# Fitting an antibody Fv to a Micromonosporaceae flavin reductase

Target flavin reductase: MRREVPAMTGIADRVEHGPARPSWDCSSCGRAWPCDPAREQLAREHGRVDLAIVMWDHLEEAARDMPQAPASELFDRFLRWTD

Starting Fv: VH: QVQLQQSDAELVKPGASVKISCKASGYTFTDYFMHWAKQKPEQGLEWIGYIDPEDGDTKYNEKFKGKATLTADKSSSTAYMQLNSLTSEDSAVYFCKRGSLIHWGQGTTLTVSS VL: DIQMTQSPASLSVSVGETVTITCRASENIVNMLAWYQQKQGKSPQLLVYAADKLMDGVPSRFSGSGSGTQYSLKINSLQSEDFGSYYCQHGSGPVKTFGGGTRLEIK

Modelled complex:
């Protein structure tokens, strides 16, 4: 029962909303990553503290890739929503 | 589980070079920057720099430019820090750290002795 | 590079006292501040991230606060296991400077 439904459609239904580097646009929808679908997925995959740690590390990577972005904007984009 | 295993303690002479290793396991090595820090016994922690294992890009604290060289080997999931022209001021414990916040290596003690 | 000035450098206190450690950044670090505890012979352990968020398992007697350039770690009702060294580190920008550290000794 279980093996036929989730395996066949589950893989096809999981559209990854990951960042395209160095732009940090979502590779699926083109919006700034983390887009709303990415935020929802990340929140499901991580506990609150672990989510914040992961997003802090992504902020660090994004700051390297986007050196002109203000620190406050990166904090809002990557970390504030994890609260 | 994330583990960072550093190479063993080193005792070296002034003027020599040393290469400290940090072998990563329990995660995808290329997904996180590897940071390095120095701690002298009676002084605090100093950030040395990081390397992006994906493309080899580095950033250094200005104090350590010319002293430290960071590299990474994707095939062995190992980051390296080479320290050149050693003096007694380089005697310290050196840590690798995955990312900005957590997962520290156990430290490698370097003693530079004449 | 952003400089971090941490005070006090050392402190000798009794169990049950309240301790405040401060870090001042040379420019706004946007709450991108972490606090670490380090026991002798061990690697640093993260206590607080993003200025005021506690790691799981950290006792509620620890609290972080601050914004802009001024940040504090407070330890209420100090316990014997709290002795050791404490460090702040900022996470704003590419260079990640540590504060000078605070050695906390139990009387």
């Amino acid at each position: 029962m279980r093996r036929e439904v989730p395996a066949m459609t589950g893989i096809a239904d999981r559209v990854e909303h990951g960042p395209a580097r160095p732009s940090w646009d979502c590779s699926s929808c083109g919006r700034a990553w983390p887009c709303d679908p990415a935020r929802e997925q990340l929140a499901r995959e991580h506990g609150r503290v672990d989510l914040a740690i992961v997003m802090w590390d992504h902020l660090e990577e994004a700051a390297r890739d986007m050196p002109q972005a203000p620190a406050s904007e990166l904090f809002d984009r990557f970390l504030r929503w994890t609260d | 589980q994330v583990q960072l295993q550093q190479s063993d303690a080193e005792l070296v002479k002034p003027g020599a070079s040393v290469k400290i290793s940090c072998k990563a396991s329990g995660y995808t090595f290329t997904d996180y920057f590897m940071h390095w820090a120095k701690q002298k016994p009676e002084q605090g922690l100093e950030w040395i720099g990081y390397i992006d294992p994906e493309d080899g890009d580095t950033k250094y604290n200005e104090k350590f430019k010319g002293k430290a060289t960071l590299t990474a080997d994707k095939s062995s999931s190992t980051a390296y820090m080479q320290l050149n022209s050693l003096t007694s001021e380089d005697s310290a414990v050196y840590f690798c750290k995955r990312g900005s916040l957590i997962h520290w290596g156990q430290g490698t003690t370097l003693t530079v002795s004449s | 590079d952003i400089q971090m000035t941490q005070s006090p450098a050392s402190l000798s206190v009794s169990v049950g006292e309240t301790v405040t450690i401060t870090c001042r950044a040379s420019e706004n670090i946007v709450n991108m501040l972490a606090w670490y505890q380090q026991k002798q012979g061990k690697s640093p352990q993260l206590l607080v991230y993003a200025a005021d968020k506690l790691m799981d398992g950290v006792p509620s007697r620890f609290s972080g606060s601050g914004s802009g350039t001024q940040y504090s770690l407070k330890i209420n009702s100090l316990q014997s296991e709290d002795f050791g060294s404490y460090y702040c580190q900022h996470g704003s920008g590419p260079v990640k400077t540590f504060g000078g550290g605070t050695r906390l000794e139990i009387k």

The site is mostly helical. The heavy chain meets a charged stretch formed by target D57, E60, E61 and R64, while the light chain covers a hydrophobic patch that includes target V49, L59, F75 and L79. Both reach target I53 and W56.

All structures are computed, and each mutation's effect is inferred from the predicted interface rather than measured. Numbering runs sequentially along each chain, not by an antibody scheme. Each mutant is built on and compared with the baseline, the best design so far.

## Around target W56 and E60

Problem: Is predicted binding gained or reduced with heavy-chain Y50D plus light-chain A50I and G91H?

Solution: Gained, and this mutant becomes the baseline. Light-chain A50 and G91 only graze target W56. Their larger replacements both rest against it, with I50 also reaching target F75 and L79, and H91 hydrogen-bonding to target E60. Heavy-chain D50 takes over a salt bridge to target R64 from heavy-chain D52. Better hydrophobic coverage plausibly helps, but no mutation can be credited alone.

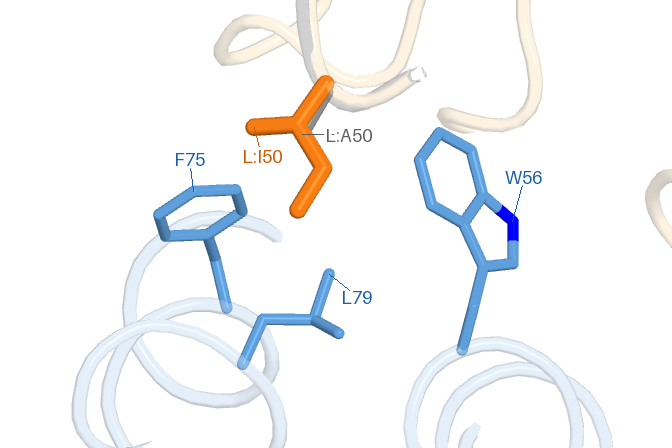
Light-chain A50I, with the old side chain in gray, the new one in orange, and target W56, F75 and L79 in blue. Throughout, dashed lines are the polar contacts of just the one model drawn; the description keeps to bonds found in a majority of the models.

Problem: Is light-chain H91N with K96R an upgrade?

Solution: No, a predicted downgrade, so the baseline stays. Light-chain N91 still touches target W56 but lacks histidine's hydrogen bond to target E60. Light-chain R96 keeps lysine's salt bridge to that glutamate. The missing hydrogen bond is a possible cause, though the two mutations are not separated.

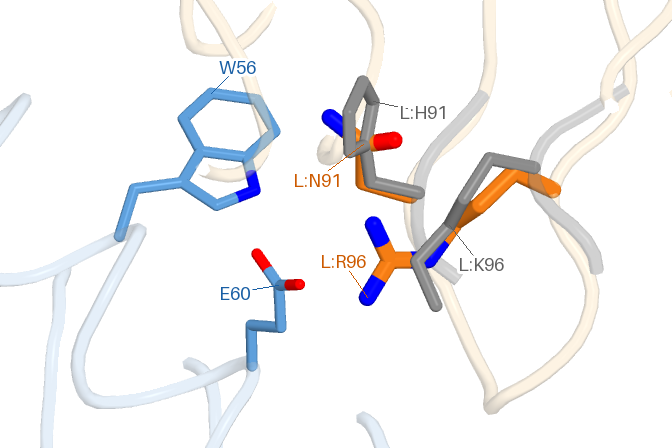
Light-chain H91N and K96R beside target W56 and E60.

## The rim and center of the site

Problem: Is light-chain K53R something I'd regret ordering, binding-wise?

Solution: Not really; predicted binding is about the same, and the baseline keeps lysine. Arginine stays against target D83 but trades the salt bridge there for a hydrogen bond to target T82, apparently an even exchange.

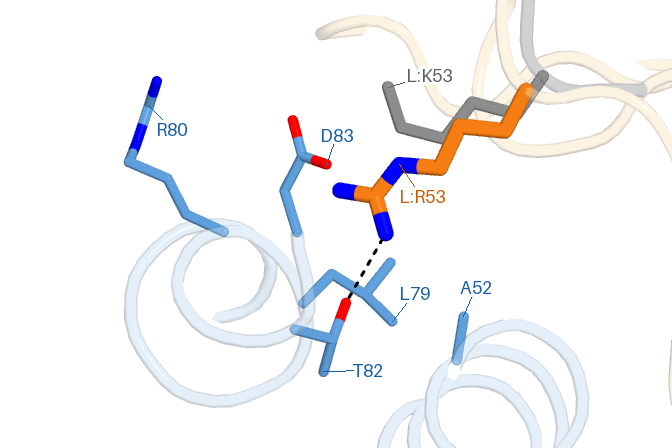
Light-chain K53R near target L79, R80, T82 and D83.

Problem: Does heavy-chain G99F weaken binding?

Solution: Yes, it is predicted to, and glycine stays. Glycine scarcely meets target D57, whereas phenylalanine presses against target W56, D57 and E60. Meanwhile, light-chain H91 loses its hydrogen bond to target E60, and heavy-chain I102 leaves target I53. The bulky ring seems to gain its contacts at its neighbors' expense.

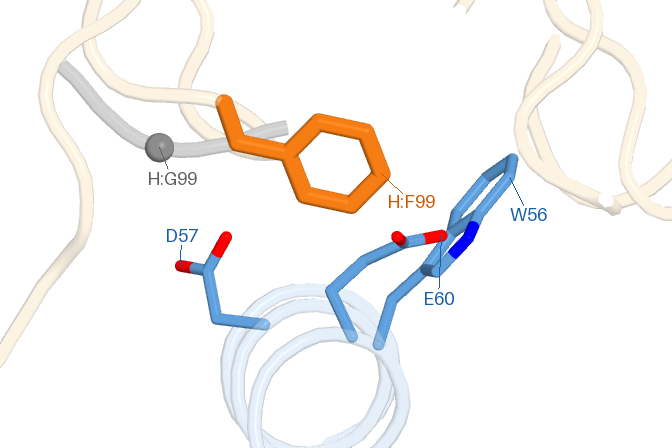
Heavy-chain G99F beside target W56, D57 and E60.

## Target R64 and the hydrophobic flank

Problem: Is binding gained or reduced with heavy-chain D52I plus light-chain Y49W and D56S?

Solution: Greatly reduced in the prediction, so none is kept. Heavy-chain I52 contacts target R64 but gives up aspartate's salt bridge to target R21. Light-chain W49 shifts from target V49 toward target W56, and light-chain S56 retains little of aspartate's contact with that valine. Losing the charge pair and uncovering the valine may both contribute.

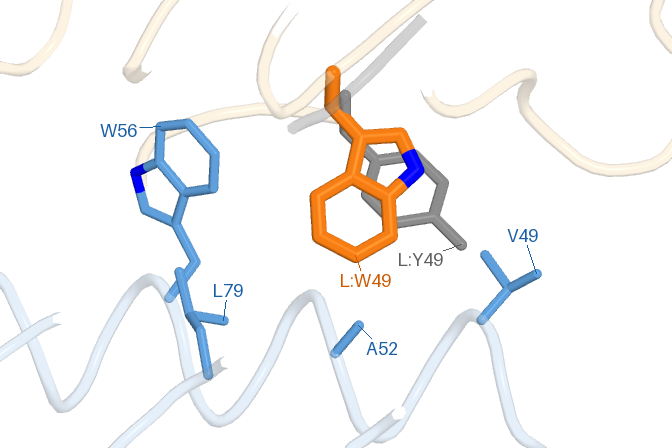
Light-chain Y49W among target V49, A52, W56 and L79.

Problem: Is heavy-chain D57W an upgrade?

Solution: Yes, a predicted upgrade, and it joins the baseline. The aspartate forms a salt bridge with target R64; tryptophan lies against that arginine instead. Heavy-chain D52 switches from target R21 to R64, replacing heavy-chain D50, which now sits near the like charge of target E60. Heavy-chain H35 gains a hydrogen bond to that glutamate. Aromatic rings suit arginine's flat, charged end, so the benefit may come from adding a ring while nearby acids still pair with the charge.

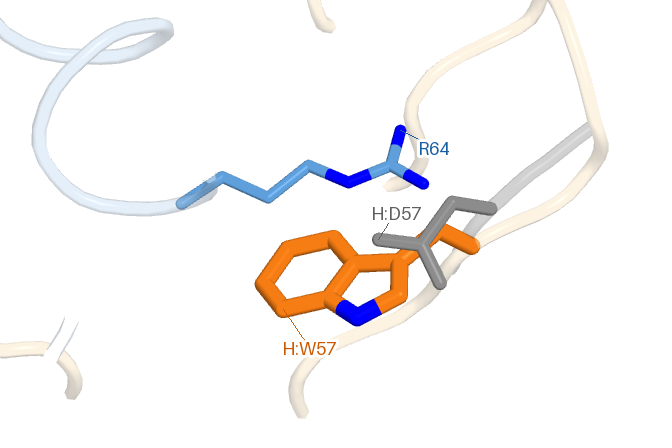
Heavy-chain D57W beside target R64.

Problem: Would I regret ordering heavy-chain E54F with light-chain V30I?

Solution: Probably; predicted binding gets worse, and the baseline stands. Heavy-chain F54 touches target M1 and R2 but cannot make glutamate's hydrogen bond to the M1 backbone. Light-chain I30 keeps valine's contacts with target A71 and S72 and adds target F75, which light-chain N31 then loses. Either trade could be responsible.

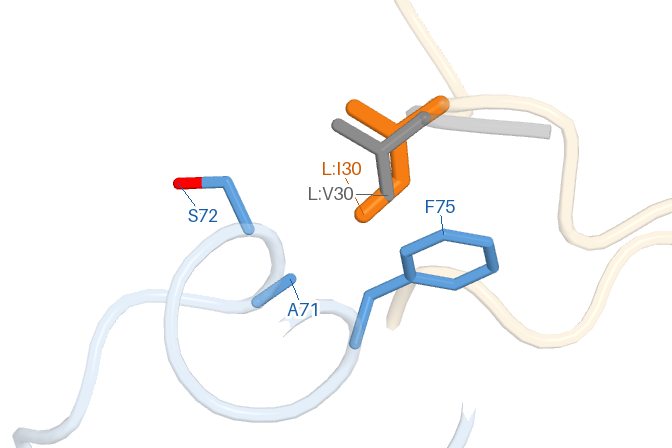
Light-chain V30I near target A71, S72 and F75.

Problem: Do light-chain M32W, Y49F and H91V weaken binding?

Solution: Yes, predicted binding falls sharply, and all are dropped. Light-chain W32 reaches target A71 and L74 but abandons methionine's contact with target W56. Light-chain F49 adds target I53 and W56, and light-chain V91 still touches that tryptophan. Heavy-chain S100 loses side-chain hydrogen bonds to target D57 and E60, suggesting that the repacking disturbs the polar center.

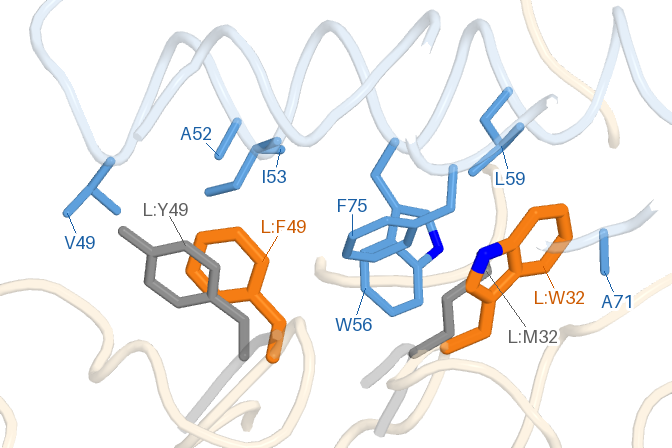
Light-chain M32W and Y49F with target V49, I53, W56, L59 and F75.

## Along the charged helix

Problem: Is binding gained or reduced with heavy-chain G99T?

Solution: Reduced, as modelled, so glycine remains. Threonine makes fuller contact with target D57 and E60, but heavy-chain S100 loses its contact with target W56 and a hydrogen bond to target D57. Heavy-chain F33 also leaves target E60. As with phenylalanine, the likely trouble is crowding, or a loop shape that needs glycine's flexibility.

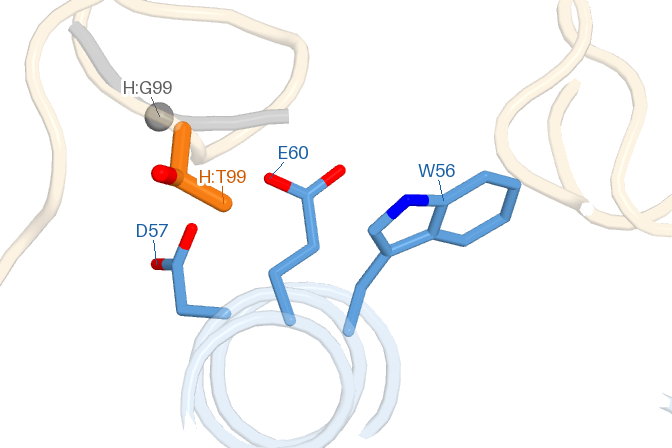
Heavy-chain G99T beside target W56, D57 and E60.

Problem: Is heavy-chain W57D with light-chain I50A and H91A an upgrade?

Solution: No, a computed downgrade, and the baseline holds. Heavy-chain D57 recovers its salt bridge to target R64, but heavy-chain D52 and D55 lose theirs. Light-chain A50 falls short of target F75 and L79 and only brushes target W56, which light-chain A91 still contacts. Undoing the favorable tryptophan probably explains some of the loss; the alanines' share is unknown.

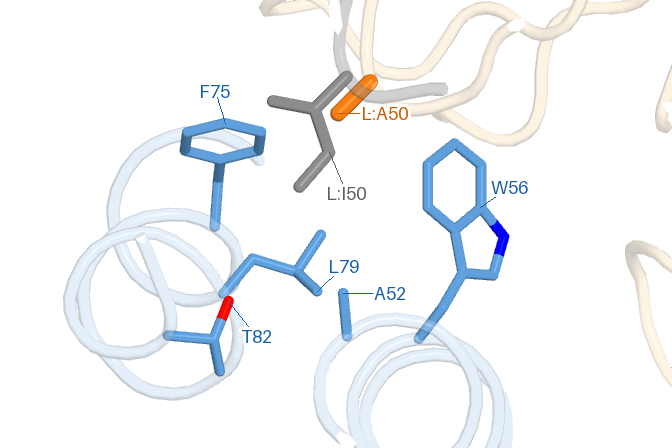
Light-chain I50A facing target W56, F75 and L79.

Problem: Is heavy-chain W57E something I'd regret ordering?

Solution: Probably; binding is expected to worsen, so tryptophan stays. Glutamate hardly reaches target R64, where the ring rests in the baseline. Heavy-chain D50 gains a salt bridge to that arginine, but heavy-chain D52 and D55 lose theirs. With both acids trailing tryptophan, a broad surface seems more useful here than another negative charge.

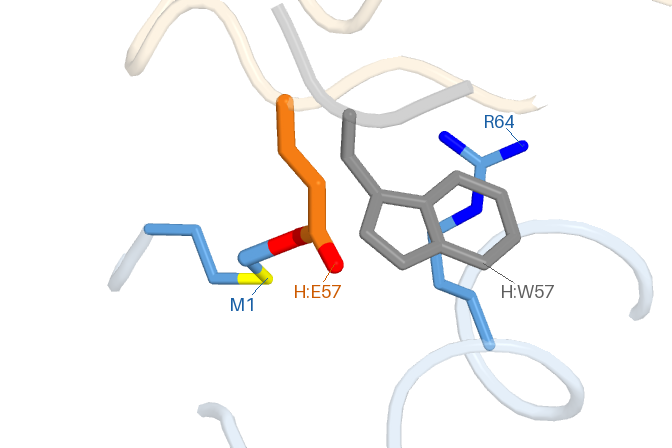
Heavy-chain W57E with target M1 and R64.

Problem: Do heavy-chain D50H, D52M and G99Y weaken binding?

Solution: Yes, by a large predicted margin, and none carries forward. Heavy-chain H50 removes a like-charge pairing with target E60, but heavy-chain M52 exchanges the salt bridge to target R64 for contact with target E61. Heavy-chain Y99 pushes against target I53 and D57, while heavy-chain H35 and S100 lose hydrogen bonds to target E60. This fits the earlier glycine replacements, though tyrosine cannot take sole blame.

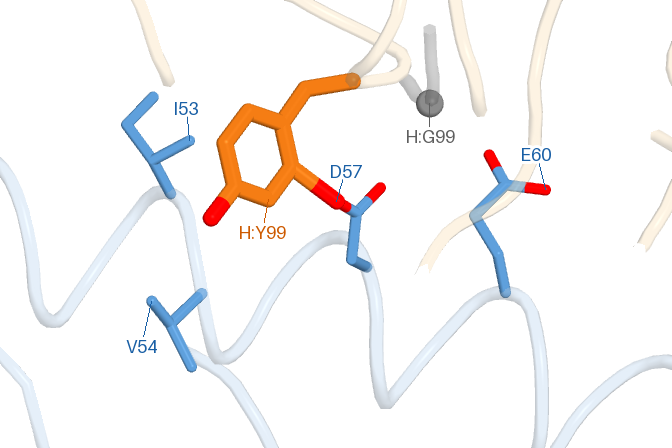
Heavy-chain G99Y among target I53, V54, D57 and E60.

Problem: Is binding gained or reduced with heavy-chain Y32R and S100A?

Solution: Gained, by prediction, and both enter the baseline. Heavy-chain R32 gives up tyrosine's hydrogen bond to target R3 and adds a salt bridge to target D57. Heavy-chain A100 sheds serine's side-chain hydrogen bonds to target D57 and E60, yet keeps the backbone bond to D57 and nestles against target W56 and E60. The gain could come from the charge pair, the snug methyl group or both.

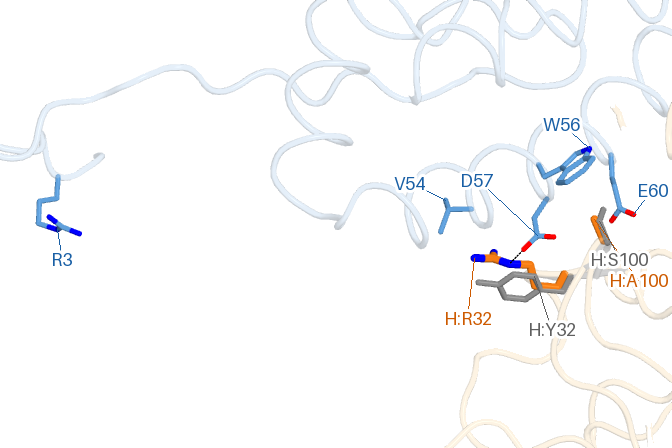
Heavy-chain S100A and Y32R with target R3, W56, D57 and E60.

## The edge near target A71

Problem: Is light-chain S92T an upgrade?

Solution: No, more of a sidegrade in the prediction, so serine stays. Both side chains merely skim target A71, which may be why the extra methyl matters little. Elsewhere, light-chain Y49 gains a hydrogen bond to target R48, and light-chain V30 loses target A71.

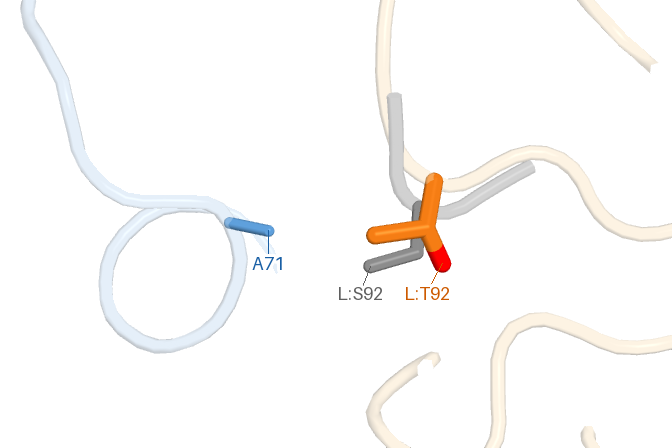
Light-chain S92T near target A71.

Problem: Would I regret ordering heavy-chain D31R with light-chain M32Y?

Solution: Probably; modelled binding gets worse, and neither is kept. Heavy-chain R31, like the aspartate, only grazes target E61. Light-chain Y32 keeps methionine's partners, adds target A71 and L79, and hydrogen-bonds to the backbone of target A71 and F75. Heavy-chain A100 loses target E60 and light-chain M55 loses target I53, but with so much gained, the contacts do not readily explain the result.

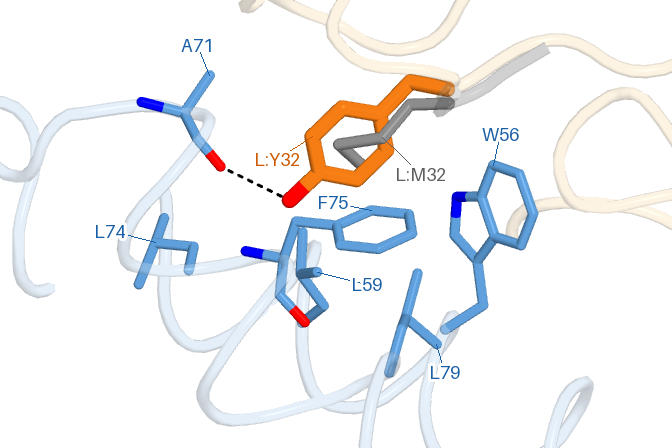
Light-chain M32Y among target W56, L59, A71, F75 and L79.

## The whole interface

The best design carries heavy-chain Y32R, Y50D, D57W and S100A with light-chain A50I and G91H. It is predicted to bind far better than the starting Fv, and its interface is modelled with confidence.

Final Fv: VH: QVQLQQSDAELVKPGASVKISCKASGYTFTDRFMHWAKQKPEQGLEWIGDIDPEDGWTKYNEKFKGKATLTADKSSSTAYMQLNSLTSEDSAVYFCKRGALIHWGQGTTLTVSS VL: DIQMTQSPASLSVSVGETVTITCRASENIVNMLAWYQQKQGKSPQLLVYIADKLMDGVPSRFSGSGSGTQYSLKINSLQSEDFGSYYCQHHSGPVKTFGGGTRLEIK

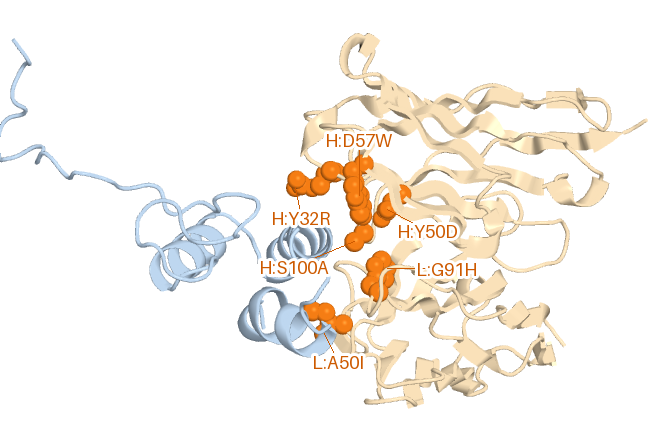
The final complex, with the target in pale blue, the Fv in pale orange and the side chains that differ from the start as orange spheres.

Along the charged helix, the predictions favor tryptophan at heavy-chain 57 against target R64, with heavy-chain D52 and D55 supplying salt bridges and heavy-chain F33 alongside. They also favor arginine at heavy-chain 32 together with alanine at heavy-chain 100, facing target D57 and E60.

Over the hydrophobic patch, the favored design surrounds target W56 with light-chain M32, I50 and H91. The methionine and isoleucine also cover target F75, and light-chain Y49 covers target V49. Support for these choices comes only from combined mutations.

The predictions argue against an acid at heavy-chain 57, against replacing glycine at heavy-chain 99 and, less certainly, against large aromatics at light-chain 32. Added bulk appears most useful where it covers open target surface without crowding the polar center.